A lone tryptophan, in a helix near the C-terminus, is the most distinctive residue of this site on a RelE/ParE family toxin from a Bacillota type II toxin-antitoxin system. The surrounding strands, helices and loops offer a mix of hydrophobic and charged side chains.

The target sequence is: MTALKMMDNVEKAIMGLAVMPQKCPLVTDERLAMMGYRKLFVKNYIVFFTINEKSKVVDIERILYARRDWRHII

The starting binder, an antibody Fv, is: VH: EVQLVESGAEVKKPGSSVKVSCKASGGFFSFIPISWVRQAPGQGLEWMGRIAGYSRIARYAQKFQGRVTITADESTSTAYMELSSLRSEDTAVYYCAREPIIGVGGGFDYWGQGTTVTVSS VL: QSALTQPASVSGSLGQSVTISCTGTSSDVGIDNLFSWYQQHPGKAPNLMIYDTNRPSGVSNRFSGSKSGNTASLTISGLQAEDEADYYCSSDDLIGTIVFGGGTKLTVL

All structures and outcomes here are computed, so they reflect a model's prediction of binding and nothing has been measured. Numbering runs sequentially along each chain. Binder residues carry VH or VL, and residues without either belong to the target. The starting design has no reliably predicted pose.

The first candidate, VL D92E in CDR-L3, is computed to be unfavorable relative to the start. It keeps the negative charge and adds a methylene, but neither version docks convincingly, so contacts cannot explain the result.

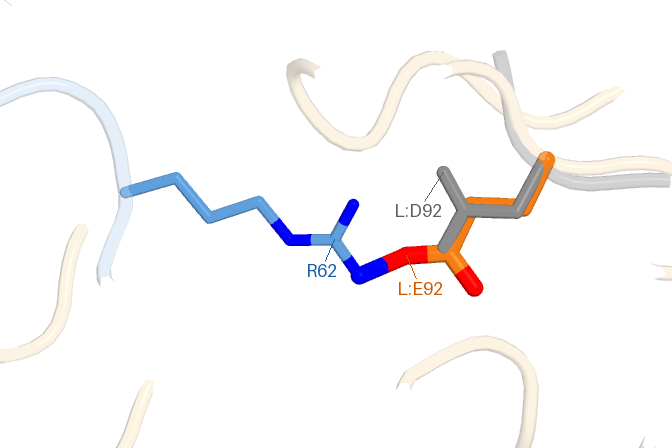
VL D92E is shown near Arg62, with the old side chain gray, the new one orange and the target blue. Dashes in these pictures mark polar contacts in a single prediction; some don't hold up in repeat predictions, and the text doesn't count them.

VH R59S/G103R also comes out unfavorable in the calculation. It removes an arginine from CDR-H2 and puts one in place of a flexible CDR-H3 glycine. The pose stays uncertain, and the two effects cannot be separated.

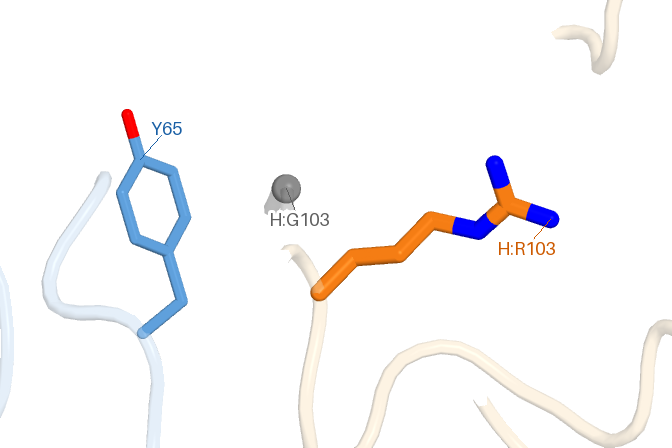
VH G103R is shown with target Tyr65.

For VH R59D, the computed effect is again unfavorable. This reverses a CDR-H2 charge, though there is still no dependable geometry to interpret.

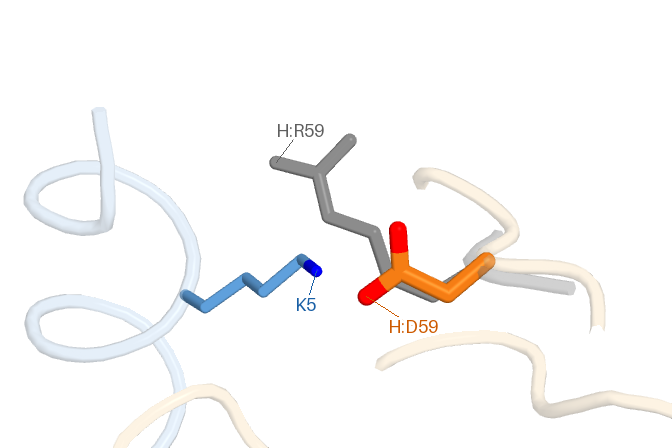
VH R59D appears with target Lys5, the old binder laid onto the new pose.

VH E99A/I102V is likewise computed to be unfavorable. It trims two CDR-H3 side chains and removes an acid without settling the pose, so the start remains the best design so far.

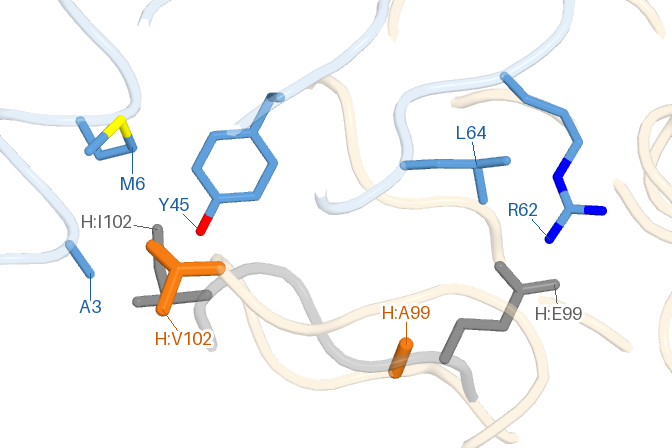
VH E99A/I102V is drawn with target Ala3, Met6, Tyr45, Arg62 and Leu64.

Next comes VH G106I/VL I31F, computed to be strongly favorable. The complex now has a well-defined pose, with VH Ile106 in CDR-H3 against Trp70 and VL Phe31 in CDR-L1 against Asp29. Isoleucine offers the indole a nonpolar surface that glycine lacks, which is a plausible reason, but either mutation could be responsible. Both are carried forward.

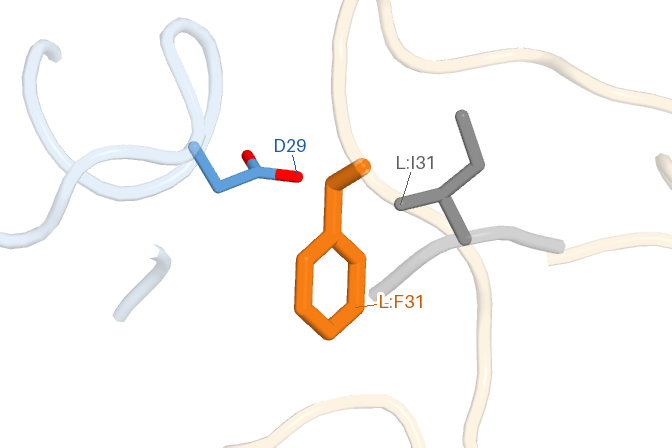
VL I31F appears with target Asp29, the old binder laid onto the new pose.

On that background, the calculation finds VL L94G strongly unfavorable. This CDR-L3 leucine rests against Phe48 and Ile74 and makes a backbone hydrogen bond to Arg62. With glycine the pose becomes uncertain, probably because the loop loses a hydrophobic anchor and gains flexibility.

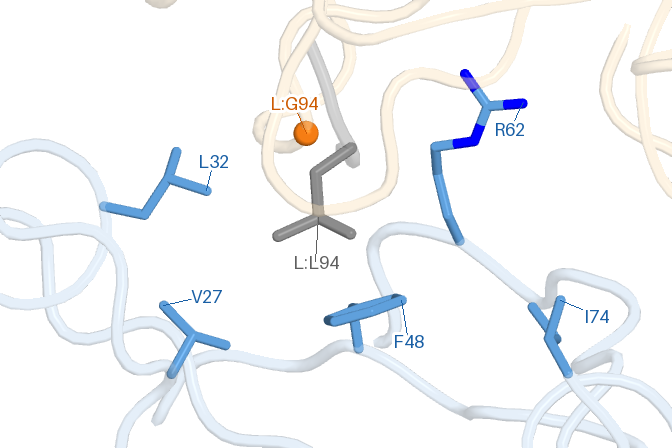
VL L94G is shown among target Val27, Leu32, Phe48, Arg62 and Ile74.

VH I101L in CDR-H3 is computed to be favorable and joins the best design so far. The backbone hydrogen bond to Tyr45 persists, while the leucine gains packing against Met7, as does VH Phe28. Moving the branch point one carbon outward seems to fit this helical methionine better.

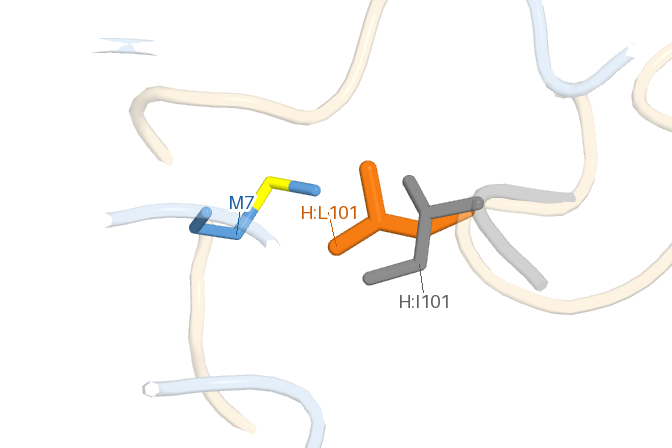
VH I101L is drawn beside target Met7.

The CDR-H3 pair VH I102V/V104Y has a strongly unfavorable computed effect. Beforehand, VH Ile102 lies against Ala3 and Met6, and VH Val104 against Arg67. Afterward, the new valine only grazes Tyr45 and Tyr65, and the new tyrosine only grazes Tyr65 and Trp70. Both positions lose packing, so neither can take the blame alone.

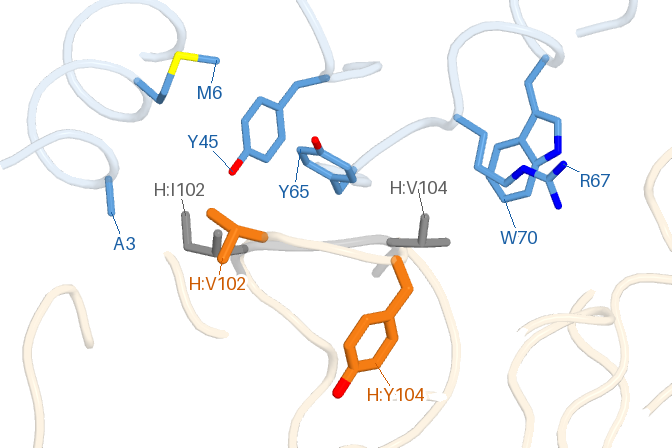
VH I102V/V104Y is shown with target Ala3, Met6, Tyr45, Tyr65, Arg67 and Trp70.

VH E99Q/VL G96E is also computed to be very unfavorable. VH Glu99 forms a salt bridge with Arg62, which neutral glutamine hardly contacts. In CDR-L3, a glycine that skims Arg62 becomes a glutamate that meets Leu32, Met35 and Tyr37 and hydrogen bonds to that tyrosine. VL Leu94 gains Leu64, but VH Phe28 loses Met7 and VL Phe31 loses a contact with Ile73. The missing salt bridge may outweigh the gains, though an acid beside nonpolar residues could also be costly.

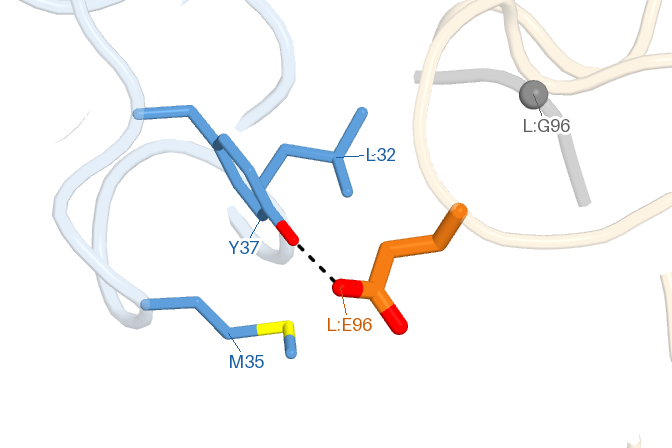
VL G96E appears with target Leu32, Met35 and Tyr37, the old binder laid onto the new pose.

With VL L94W, the computed change is favorable, and it is kept. Tryptophan retains the Phe48 and Ile74 contacts and the backbone hydrogen bond to Arg62, and it also reaches Leu64, Trp70 and Ile73. Its broad ring appears to span a hydrophobic patch between strands and helix that leucine only partly covers.

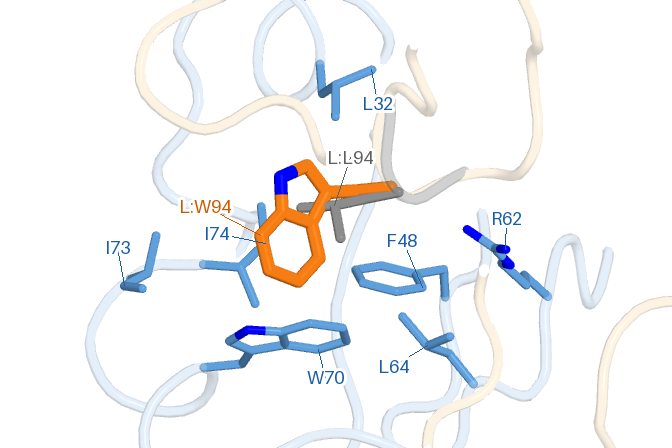
VL L94W is shown among target Leu32, Phe48, Arg62, Leu64, Trp70, Ile73 and Ile74.

VH R50D/VL N54A is computed to be strongly unfavorable. VH Arg50 in CDR-H2 hydrogen bonds to the Glu61 backbone despite sitting near the like-charged Arg62, while VL Asn54 in CDR-L2 just brushes Arg67. Aspartate might seem a better neighbor for Arg62, but it is shorter and cannot donate that hydrogen bond. This may be why the candidate has no reliable pose, although the VL mutation could contribute.

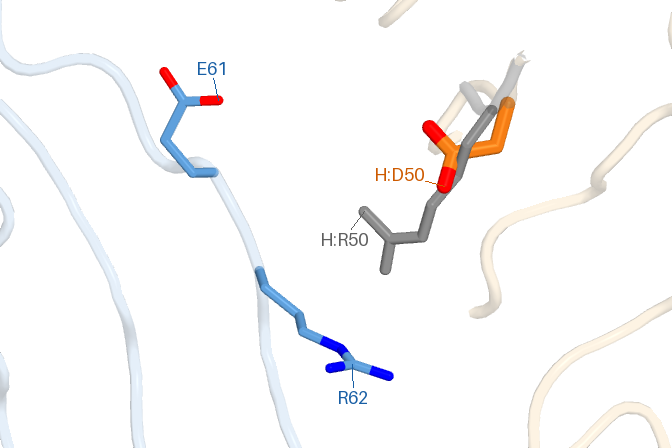
VH R50D appears with target Glu61 and Arg62, the variant laid onto the earlier pose.

The prediction for VL W94Y is unfavorable. Tyrosine preserves the backbone hydrogen bond to Arg62 and the Ile74 contact but gives up Phe48, Leu64, Trp70 and Ile73. Aromaticity alone seems insufficient, as the smaller, hydroxyl-tipped ring covers less of the patch.

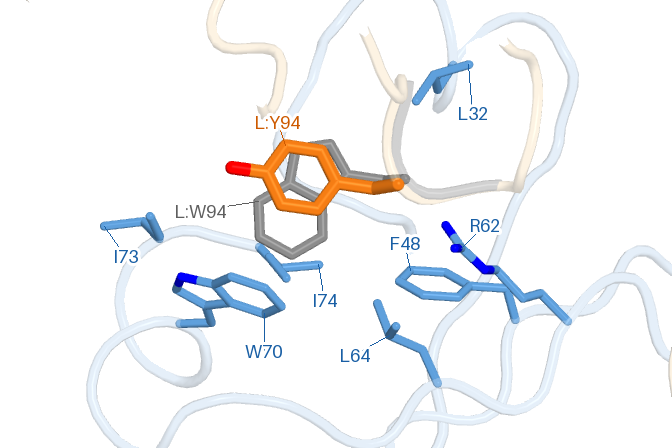
VL W94Y is drawn with target Leu32, Phe48, Arg62, Leu64, Trp70, Ile73 and Ile74.

VH G105R in CDR-H3 is computed to be highly unfavorable. The glycine's backbone hydrogen bonds to Arg62 and to the Tyr65 main chain, whereas the arginine variant cannot be placed with confidence. Such a close approach to the strand probably leaves little room for a side chain.

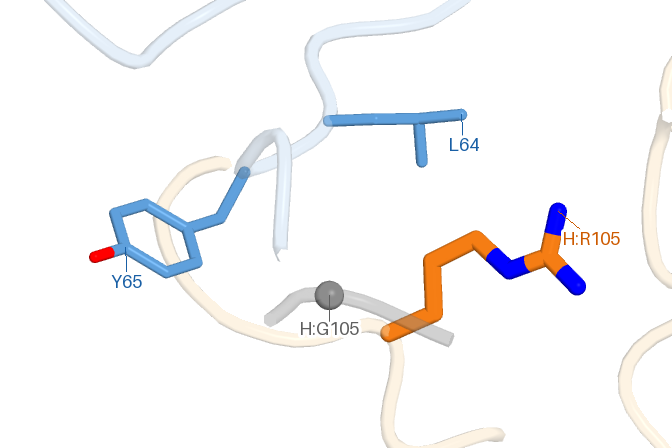
VH G105R is shown with target Leu64 and Tyr65.

In CDR-L1, VL L34V gives an unfavorable computed result. Leucine sits against Trp70, which the shorter valine scarcely reaches. VH Ile106 picks up Leu64 and VL Asp52 gains a hydrogen bond to Trp70, but VH Val104 loses Arg67 and VL Trp94 loses Phe48. One missing carbon thus seems to shift packing across both chains.

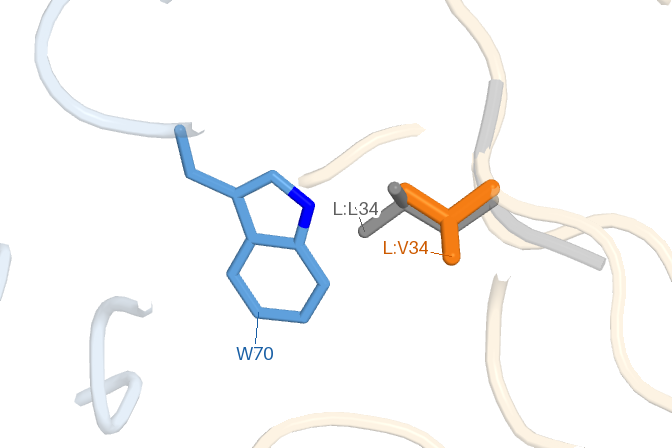
VL L34V is drawn beside target Trp70.

VH G103L is computed to be strongly unfavorable. Both residues make only glancing contact with Tyr65, so the local contacts do not explain it. Elsewhere, VH Phe31 gains Glu11, while VH Tyr54 loses Ile63 and VH Ile106 loses Trp70. Glycine may permit a CDR-H3 shape on which other contacts depend.

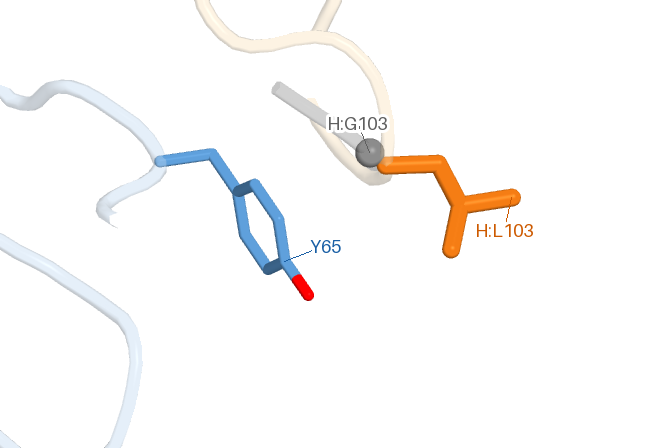
VH G103L is shown with target Tyr65.

Combining VL L34I/I95F is very unfavorable by computation. VL Leu34 contacts Trp70, and VL Ile95 in CDR-L3 nestles among Leu32, Tyr37 and Phe48, but the mutant has no trustworthy pose. Both replacements are hydrophobic, which suggests a shape mismatch at one or both positions.

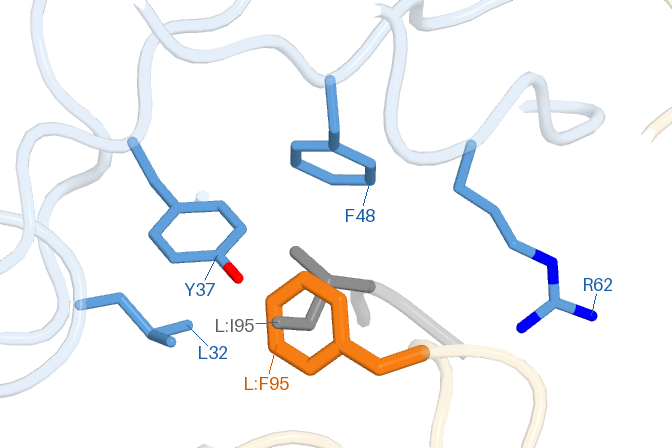
VL I95F is drawn with target Leu32, Tyr37, Phe48 and Arg62.

VL D52Y/I95R is computed to be strongly unfavorable too. In CDR-L2, tyrosine lies against Trp70 as aspartate does. The arginine keeps Leu32 and Tyr37, trades Phe48 for Met35 and adds a hydrogen bond to Tyr37. Putting a charge in this largely nonpolar patch may cost more than the bond returns, though the tyrosine's effect is not isolated.

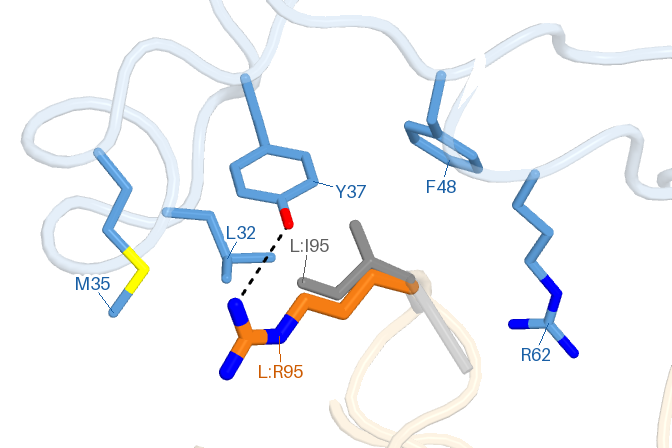
VL I95R is shown among target Leu32, Met35, Tyr37, Phe48 and Arg62.

For VH I106Y, the computed outcome is unfavorable. Tyrosine still contacts Trp70, and VH Ile102 gains Tyr65. However, VH Val104 loses Arg67 and Trp70, and VH Gly105 loses its main-chain hydrogen bond with Tyr65. The bulkier ring probably displaces the neighboring stretch of CDR-H3.

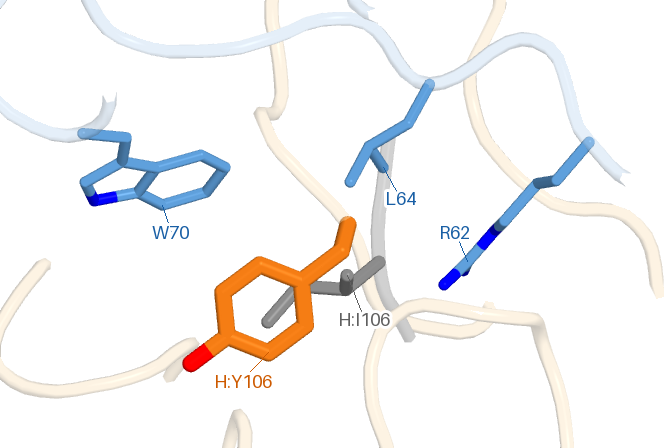
VH I106Y is drawn with target Arg62, Leu64 and Trp70.

The best design overall carries VH I101L/G106I and VL I31F/L94W. It is computed to be far more favorable than the start and has a confidently predicted interface.

Its sequence is: VH: EVQLVESGAEVKKPGSSVKVSCKASGGFFSFIPISWVRQAPGQGLEWMGRIAGYSRIARYAQKFQGRVTITADESTSTAYMELSSLRSEDTAVYYCAREPLIGVGIGFDYWGQGTTVTVSS VL: QSALTQPASVSGSLGQSVTISCTGTSSDVGFDNLFSWYQQHPGKAPNLMIYDTNRPSGVSNRFSGSKSGNTASLTISGLQAEDEADYYCSSDDWIGTIVFGGGTKLTVL

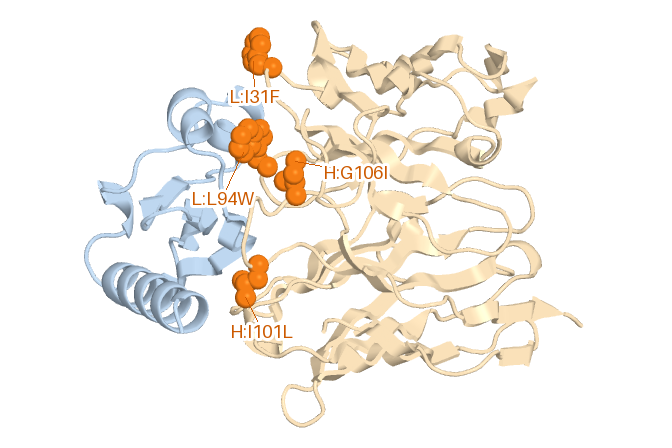
The whole complex is shown with the target pale blue, the binder pale orange and side chains that differ from the start as orange spheres.

For this target, the predictions favor closely fitted hydrophobic packing around Trp70: tryptophan at VL 94, leucine at VL 34, and isoleucine and valine at VH 106 and 104. Leucine at VH 101 suits Met7, and isoleucine at VL 95 covers Leu32, Tyr37 and Phe48. VH Phe28, VH Phe31 and VH Tyr54 add aromatic contacts, though no candidate varies them, and the separate value of VL Phe31 is unresolved.

On the polar side, the favored model pairs Arg62 with acids at VH 99 and VL 92. It engages Glu61 through a salt bridge from VH Arg59 and a hydrogen bond from VH Arg50 to the backbone, and it keeps glycines at VH 103 and 105 beside Tyr65. The predictions argue against enlarging those glycines, removing or reversing those charges, shrinking VL 94 or VL 34, or putting tyrosine at VH 106. Less certainly, since the evidence comes from paired mutations, they also disfavor a ring or a charge at VL 95.